# An antibody against a DUF7079 helical surface

The binder covers a largely helical surface where exposed tryptophans and leucines lie among arginines, offering both hydrophobic patches and positive charge. The target is a DUF7079 domain-containing protein from unclassified Roseateles, possibly just one domain of it.

Target: MRFIDDEAHRSARQAISQLYLDTELDELDLKSIARELAATGLPVEELQRIYETEVAPACWRNLHALPGGVWTGFDGQSLDEAIRQHRIRNATPTLWQRLSIRRWTASTRDDWSRVMKALTSI

Starting antibody Fv: VH: EVQLVESGGGLVQPGRSLRLSCTTSGFTSSDYYMSWFRQAPGKGLEWVGFISNLGGIVTAEYAAFVKGRFTISRDDSRSIAYLQMTSLKPEDTAVYYCSRLDSDDSDKEYWGQGTLVTVSS VL: DILMTQTPLSLSVTPGQPASISCKSSQSLDEGSTFTYLYWYLQKPGQSPQLLIYEVSNRFSGVPERFSGSGSGTDFTLKIRRVEAEDVGVYYCMQYLETPYTFGQGTKVEIK

Computed backbone of the complex, before any changes:
């Protein structure tokens, strides 16, 4: 699958990457992310794909960083590079890839569900 | 030609250690998802654990019965996966199989022939 | 852990007759509306297990059309339309939804 490099996709990637910050996200944070995603105009299916196949593989290690390692966010270029390196390129993920997605989203799944619920209420 | 060959099985006393090898050949991708399964004589199949490398990120998980006694590792330069078993118990007696998921074909799965481990006094 | 329960545990079949094997899971194997992580394996005598059916109903490459799988949620079935001598062995259902990945007890299929 081709890497889509337009403003809507860049904005979605950046917004979703916030789920992988080494900080707790409250309801206002999650609603802010939902507004950022709504502003992209992308369908929910595409937002889900970006979360599972682009952001999660690129960012999941940040939630497992050792004490003393600090990650407070990606700048757009650094996130873009990480996504290009680690993203799942298959149009339909393989069994192996789907098992990996489950691992990569385990810590963020509850927040993602809350973001998606907020998004569909807009 | 794709091949997986297990080796290193044998008779060991309880409490001892044993390292199984799974030699792989015929794969073109450096990424991998490899599992160990086992089957006690006359019994069903049981998942032991996996090791995977996707884009340089190595991960491993284990079944609860392992309880830190087994470690799965891989020497990529030799295309060998290992199952290091310690503190072996009689209930670990089984044929041990390695398997690999295909990186390019979503549902291809390859299995070795198995190697027997017997844990007995 | 997801418990997988197969019935029957043993099946003796006249060649050319149908066979049916049930697998029930202790929780749904669905992930959303898209994927169901139920797999069937056949272990022929003296051989390693081989994948037969993936994701409920899809035949693995080279598997004859006489094999079919069906079901959803927690309730799954493998059918062999006309059993042949080469179909003898132990059939296992298996789930890939969550670790530890678990198998049913196995169903031994024999020719009578």
């Amino acid at each position: 699958m081709r890497f889509i490099d337009d403003e809507a996709h860049r904005s979605a990637r950046q917004a979703i990457s916030q789920l992988y910050l080494d900080t707790e996200l409250d309801e206002l944070d999650l609603k802010s992310i939902a507004r950022e995603l709504a502003a992209t105009g992308l369908p929910v299916e595409e937002l889900q794909r970006i979360y599972e196949t682009e952001v999660a593989p690129a960012c999941w290690r940040n939630l497992h960083a050792l004490p003393g390692g600090v990650w407070t966010g990606f700048d757009g270029q650094s996130l873009d590079e990480a996504i290009r390196q680690h993203r799942i390129r298959n149009a339909t993920p393989t069994l192996w890839q789907r098992l990996s997605i489950r691992r990569w989203t385990a810590s963020t799944r509850d927040d993602w569900s809350r973001v998606m619920k907020a998004l569909t209420s807009i | 030609e794709v091949q997986l060959v297990e080796s290193g099985g044998g008779l060991v006393q309880p409490g001892r250690s044993l390292r199984l090898s799974c030699t792989t050949s015929g794969f073109t991708s450096s990424d991998y998802y490899m599992s160990w399964f086992r089957q006690a004589p006359g019994k069903g199949l049981e998942w032991v654990g996996f090791i995977s490398n996707l884009g340089g990120i190595v991960t491993a998980e284990y079944a609860a019965f392992v309880k830190g006694r087994f470690t799965i590792s891989r020497d990529d330069s030799r295309s060998i996966a290992y199952l290091q078993m310690t503190s072996l118990k009689p209930e670990d007696t089984a044929v041990y199989y390695c398997s690999r998921l295909d990186s390019d074909d979503s549902d291809k799965e390859y299995w070795g022939q198995g190697t027997l481990v017997t844990v007995s006094s | 852990d997801i418990l997988m329960t197969q019935t029957p545990l043993s099946l003796s079949v006249t060649p050319g007759q149908p066979a049916s094997i049930s697998c029930k899971s202790s929780q749904s194997l669905d992930e959303g509306s898209t994927f169901t992580y139920l797999y069937w394996y056949l272990q022929k005598p003296g051989q390693s297990p081989q994948l037969l059916i993936y994701e409920v109903s899809n035949r693995f490459s080279g598997v004859p059309e006489r094999f079919s799988g069906s079901g959803s949620g927690t309730d799954f079935t493998l059918k062999i339309r006309r059993v042949e001598a080469e179909d003898v062995g132990v059939y296992y259902c298996m789930q890939y939804l969550e670790t530890p990945y678990t198998f049913g007890q196995g169903t031994k299929v024999e020719i009578k």

Binder residues are marked VH or VL and numbered sequentially along each chain; unmarked residues are the target's. All structures and changes in binding come from a computer model assessing predicted interfaces, not from experiments. Each candidate is built on and compared with the incumbent, the best design so far.

## 1. VH Ser103Gly / VL Tyr37Gln

Q: VH Ser103 touches Trp96, while VL Tyr37 packs against Leu95 and hydrogen-bonds to Arg98 and Arg102. Can both shrink?

A: Predicted affinity decreases, and no reliable pose emerges. Glutamine may miss the ring's packing, though either mutation could be responsible.

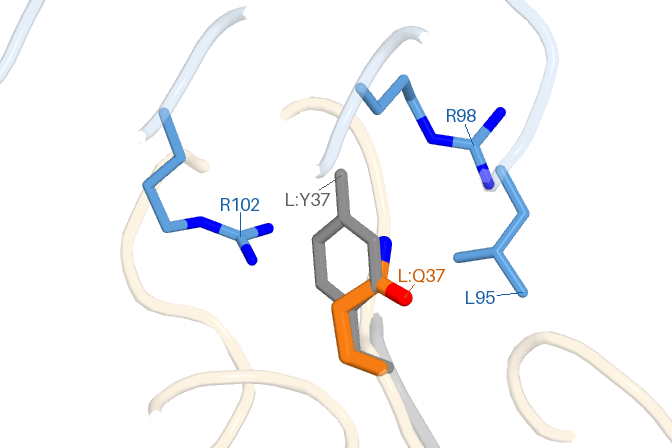
VL Tyr37Gln overlaid near Leu95, Arg98 and Arg102, with the old side chain gray, the new orange and target residues blue. Each close-up shows one of several predicted models, with close polar atoms joined by dashes; the text goes by what most predictions agree on, which may be fewer bonds.

## 2. VH Leu54Phe

Q: This leucine lies against Trp96 and Trp104. What does an aromatic ring do here?

A: It is predicted to be harmless, without gain, so leucine stays. Phenylalanine reaches the same tryptophans, apparently doing the same job.

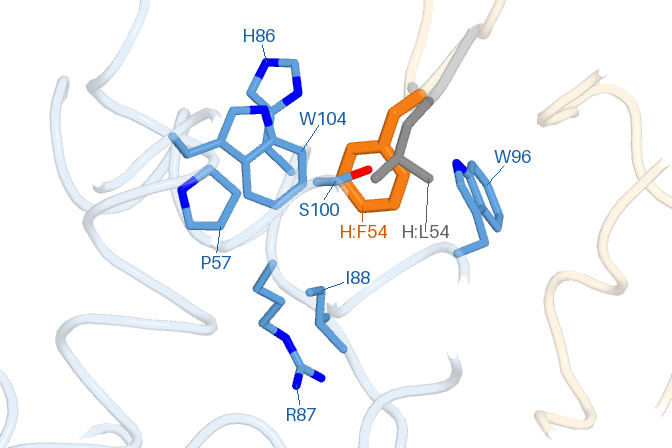
VH Leu54Phe near Trp96 and Trp104.

## 3. VH Leu54Ser

Q: How does a small, polar residue fare against those tryptophans?

A: The calculation disfavors it and cannot place the binder with confidence. Since phenylalanine is tolerated, hydrophobic bulk probably matters here.

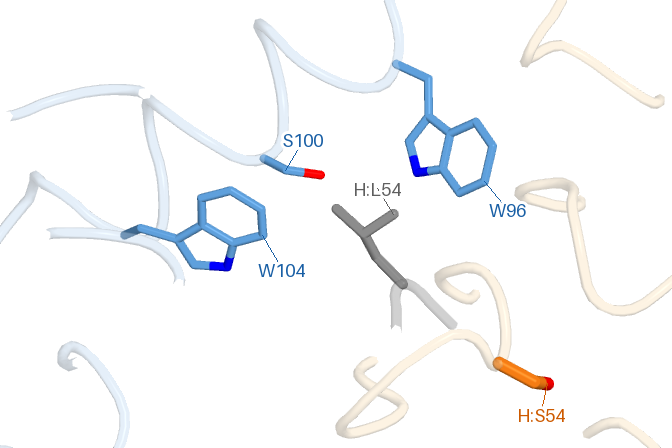
VH Leu54Ser overlaid near Trp96 and Trp104.

## 4. VH Ser103Tyr / VL Tyr39Arg

Q: VH Ser103 meets Trp96, and VL Tyr39 meets Leu95. What happens with a ring and a positive charge?

A: The pair is predicted to weaken binding, leaving the pose uncertain. Arginine may suit a leucine neighbour poorly, or the new tyrosine may crowd Trp96.

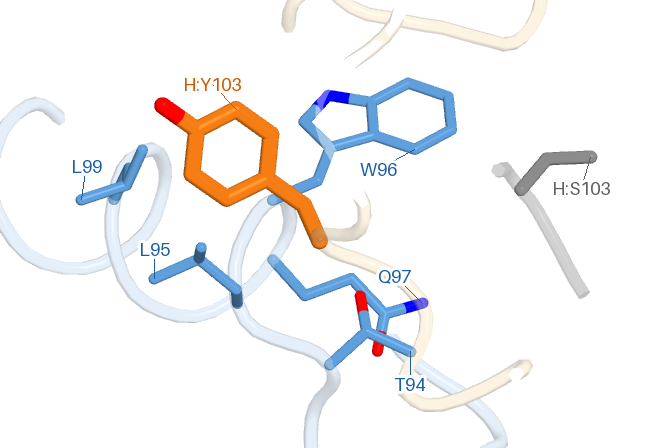
VH Ser103Tyr overlaid near Leu95, Trp96 and Gln97.

## 5. VH Ser103Asn / VL Phe35Tyr

Q: These residues rest on Trp96 and Arg98, respectively. What comes of adding an amide and a hydroxyl?

A: Predicted affinity increases greatly, making this the incumbent. VH Asn103 touches Gln97 and hydrogen-bonds to Ser100, while VL Tyr35 keeps Arg98. VH Tyr33 gains bonds to Ser100 and Arg103, although VL Glu31 loses its salt bridge to Arg102. The new hydrogen bonds may explain the gain, which neither mutation can claim alone.

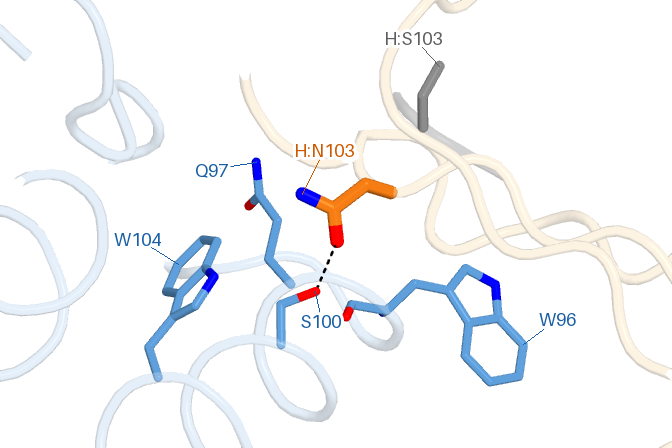
VH Ser103Asn superposed near Trp96, Gln97 and Ser100.

## 6. VH Leu54Met / VL Tyr37Arg

Q: VH Leu54 now contacts Trp60; VL Tyr37 lies against Arg98 and Arg102, bonding to the Arg98 backbone. Do long, flexible replacements fit?

A: The candidate is far inferior by the score and has no dependable pose. Repulsion between the added arginine and the target's two is plausible, but methionine may contribute.

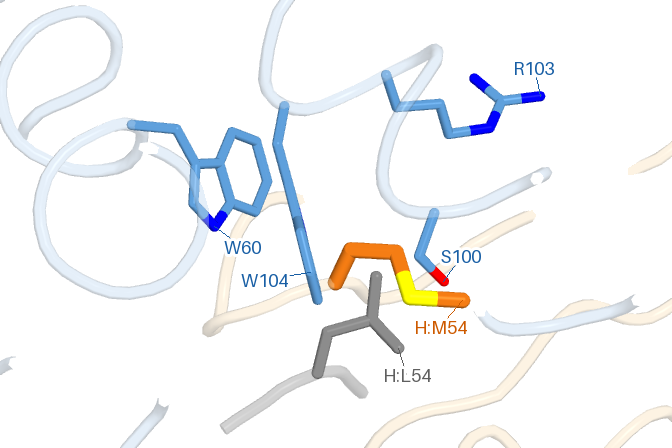
VH Leu54Met near Trp60 and Trp104.

## 7. VH Gly55Glu

Q: This glycine only grazes Arg61. What does an acidic side chain change?

A: It is predicted to strengthen binding and joins the incumbent. Glutamate hydrogen-bonds to Trp60 and His86 and packs against Arg61 and His86, while its backbone bonds to Arg61. It probably reaches polar partners that glycine leaves unused.

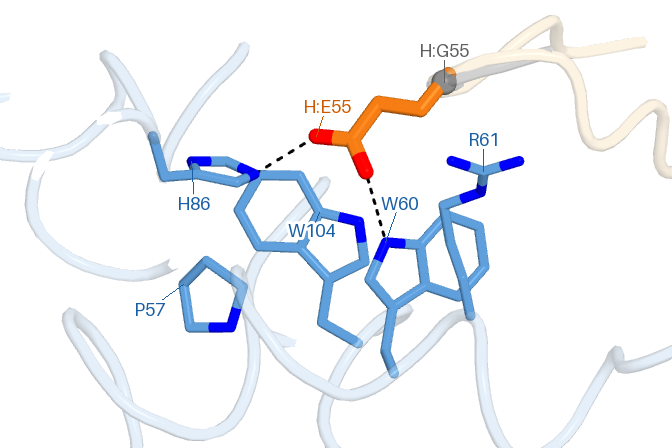
VH Gly55Glu superposed near Trp60, Arg61 and His86.

## 8. VH Asp102Leu / VL Tyr54Gln

Q: VH Asp102 brushes Trp96, and framework residue VL Tyr54 leans on Arg98. How do leucine and glutamine compare?

A: The calculation strongly disfavors them. Leucine still hardly reaches Trp96, and glutamine makes no lasting contact. Losing the ring against Arg98 may hurt, as may disturbing the loop around VH Asp102.

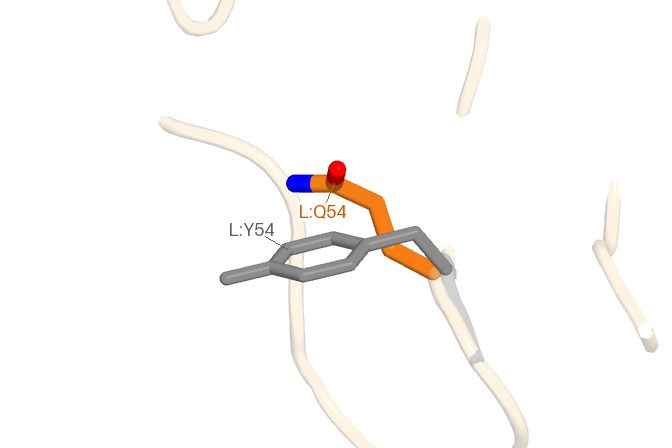
VL Tyr54Gln superposed, with no target residue close enough to draw.

## 9. VH Tyr33Lys / VH Ser106Gly

Q: VH Tyr33 touches Trp96, Leu99 and Arg103 and hydrogen-bonds to Ser100; VH Ser106 skims Thr94. What do lysine and glycine bring?

A: Predicted affinity decreases sharply. Lysine retains only Trp96, and VL bonds to Gln48 and Glu52 vanish, though glycine gains a backbone bond to Trp96. Positive charge near Arg103 may be unwelcome, or glycine may loosen its loop.

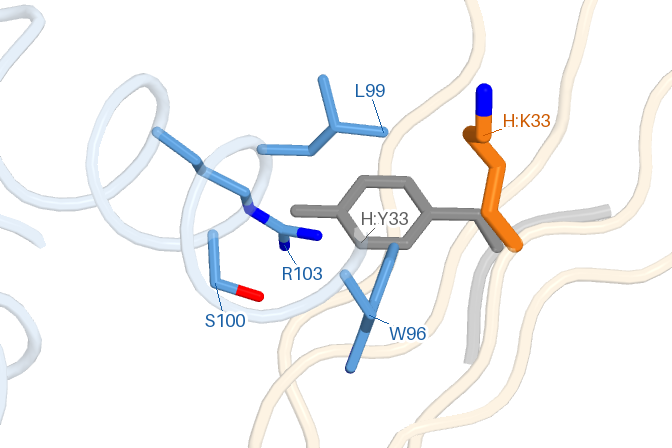
VH Tyr33Lys near Trp96, Leu99, Ser100 and Arg103.

## 10. VL Ser33Ala / VL Tyr37His

Q: VL Ser33 hydrogen-bonds to Glu52, and VL Tyr37 engages Arg98 and Arg102. Are smaller relatives enough?

A: They are predicted to be harmful. Alanine loses Glu52, histidine scarcely reaches Arg102, and neighbouring VL bonds to Gln48 and Glu52 go too. Both mutations probably loosen this loop's hold.

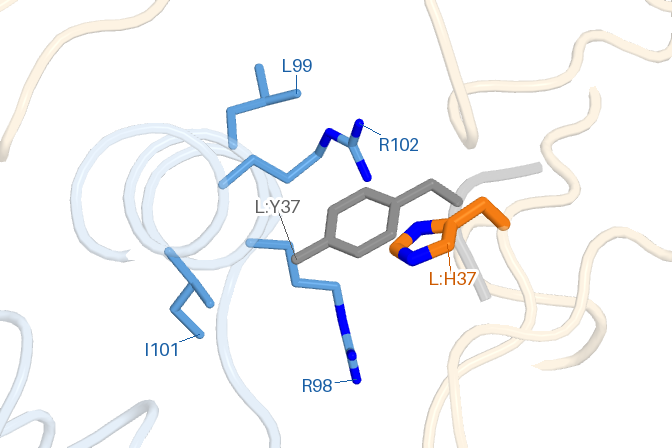
VL Tyr37His near Arg98 and Arg102.

## 11. VL Gly32Tyr / VL Leu97Asp

Q: Both residues bond through their backbones, VL Gly32 to Gln48 and VL Leu97 to Arg102, which it also packs against. What about a ring and an acid?

A: The calculation favors the pair, and it becomes the incumbent. Both backbone bonds survive. Tyrosine adds packing against Ser113, Met116 and Lys117, and aspartate forms a salt bridge with Arg102; either could help. VH Glu55 also trades its hydrogen bonds to Trp60 and Arg61 for an Arg61 salt bridge.

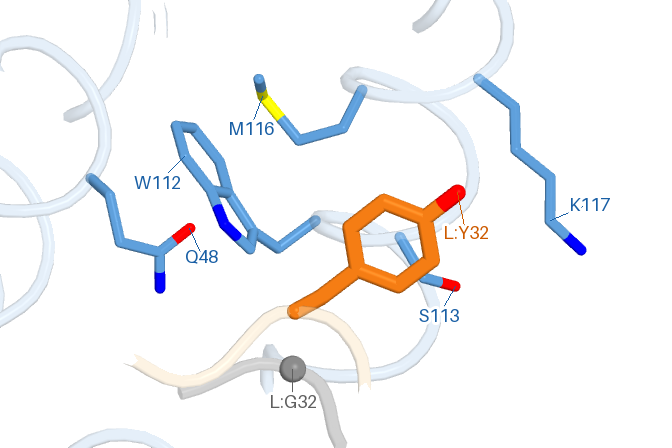
VL Gly32Tyr near Gln48, Ser113, Met116 and Lys117.

## 12. VH Ser52Arg / VH Asp104Asn

Q: These residues make only glancing contact with Arg103 and Thr94, respectively. How does a more positive binder fare?

A: It is far inferior by the score, with no trustworthy pose. A bulky cation beside Arg103 is a likely problem, though the lost acid may also matter.

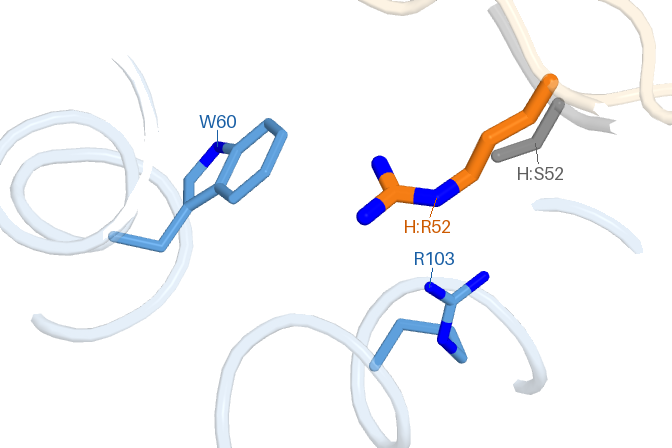
VH Ser52Arg overlaid near Trp60 and Arg103.

## 13. VH Tyr32Arg / VH Tyr33Leu

Q: VH Tyr32 grazes Trp96, while VH Tyr33 engages Trp96, Leu99, Ser100 and Arg103. What if both rings go?

A: Predicted affinity is essentially unchanged, and the incumbent stands. Both replacements only brush Trp96, and VH Glu61 loses its Arg103 salt bridge. VH Leu54 perhaps compensates by picking up Ser100, Arg103 and Trp104. Even a well-connected tyrosine can be replaceable.

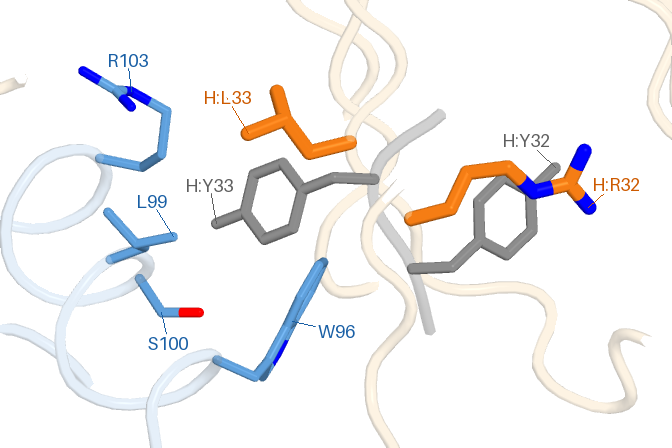
VH Tyr32Arg / VH Tyr33Leu near Trp96, Leu99, Ser100 and Arg103.

## 14. VL Ser33Gly / VL Glu55Ile

Q: VL Ser33 now lightly touches Gln48, Glu52 and Arg102; VL Glu55 forms a salt bridge with Arg98. What follows from removing both polar groups?

A: This is predicted to weaken binding greatly. The pose shifts, glycine has no stable contact, and isoleucine merely skims Thr92 and Pro93. The Arg98 salt bridge may be an anchor, though glycine could also unsettle its loop.

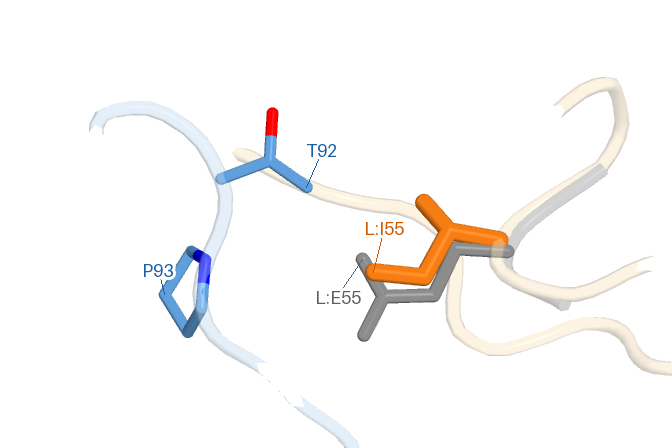
VL Glu55Ile superposed near Thr92 and Pro93.

## 15. VH Leu54Phe / VH Asp107Asn

Q: VH Leu54 contacts Trp60 and Trp96; VH Asp107 touches Thr94 and Leu95, bonding to the latter's backbone. Do a ring and an amide alter things?

A: The calculation finds little difference, so neither is kept. Phenylalanine holds both tryptophans, and asparagine preserves the backbone bond, which apparently needs no charge.

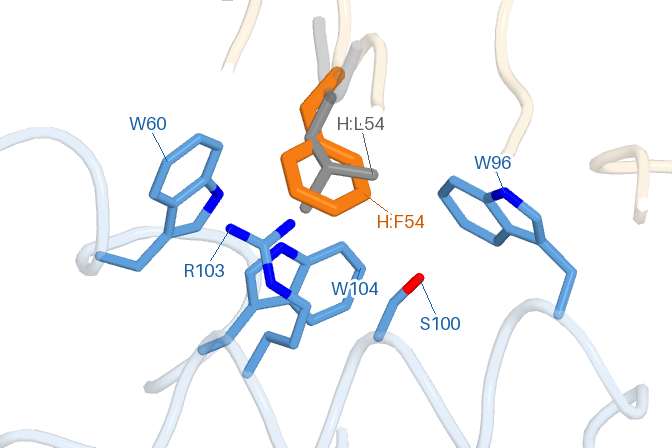
VH Leu54Phe near Trp60 and Trp96.

## 16. VH Asp102Glu / VL Ser33Thr

Q: VH Asp102 sits at the edge of Trp96, and VL Ser33 grazes Gln48, Glu52 and Arg102. What does one extra carbon each do?

A: Predicted affinity decreases steeply. Both contacts remain marginal, while contacts elsewhere rearrange around Arg103 and VL Tyr32 loses Met116. These changes do not readily explain so large a drop; loop shape may be involved.

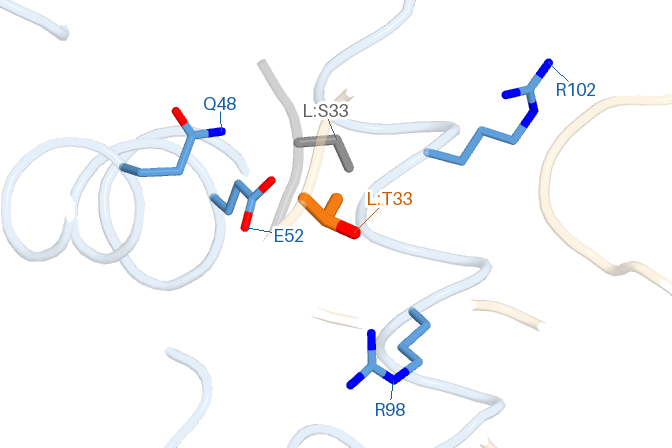
VL Ser33Thr near Gln48, Glu52 and Arg102.

## 17. VH Asn103Ser / VL Tyr32Gly

Q: VH Asn103 now rests on Trp96, and VL Tyr32 covers Ser113, Met116 and Lys117. What if both revert to their starting residues?

A: The calculation disfavors the reversion. Serine still touches Trp96 and glycine keeps the backbone bond to Gln48, but the tyrosine's packing disappears. That loss is the likelier cause, although it is not isolated.

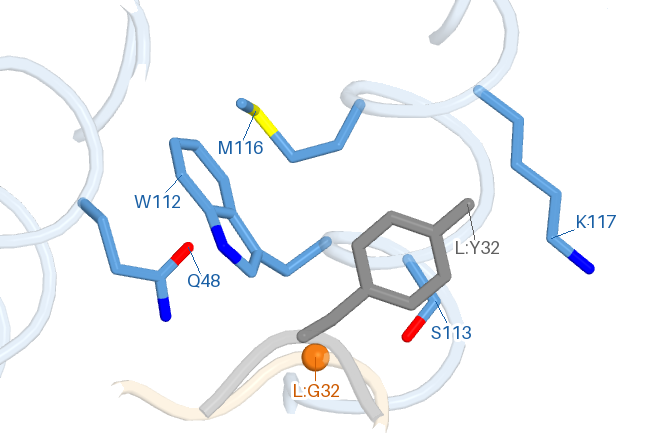
VL Tyr32Gly near Gln48, Ser113, Met116 and Lys117.

## What the target wants

The best design is candidate 11, carrying VH Gly55Glu / VH Ser103Asn / VL Gly32Tyr / VL Phe35Tyr / VL Leu97Asp. Its modelled interface is confident, and it is far superior to the start by the score.

Final design: VH: EVQLVESGGGLVQPGRSLRLSCTTSGFTSSDYYMSWFRQAPGKGLEWVGFISNLEGIVTAEYAAFVKGRFTISRDDSRSIAYLQMTSLKPEDTAVYYCSRLDNDDSDKEYWGQGTLVTVSS VL: DILMTQTPLSLSVTPGQPASISCKSSQSLDEYSTYTYLYWYLQKPGQSPQLLIYEVSNRFSGVPERFSGSGSGTDFTLKIRRVEAEDVGVYYCMQYDETPYTFGQGTKVEIK

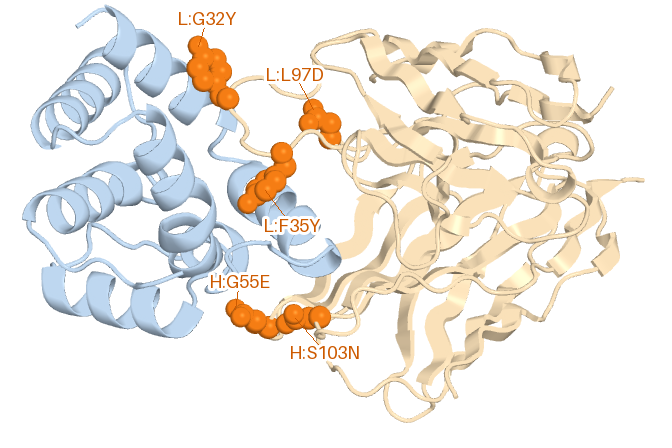
The final complex, with the target pale blue, the binder pale orange and mutated side chains as orange spheres.

The predictions favor acids facing the arginines: VH Glu55 at Arg61, VL Glu55 at Arg98 and VL Asp97 at Arg102. They also favor hydrophobic bulk, leucine or phenylalanine, at VH position 54 against the tryptophans. The best design further covers Trp96 with VH Leu101 and VH Asn103, Arg98 with VL Tyr35 and VL Tyr37, and the Met116 patch with VL Tyr32, while VL Thr34 hydrogen-bonds to Glu52.

Avoid serine at VH position 54, and be wary of positive charge beside the target's arginines. Every candidate replacing VL Tyr37, VL Ser33 or VH Asp102 is disfavored, though always alongside another mutation, so the cautious choice is to keep all three.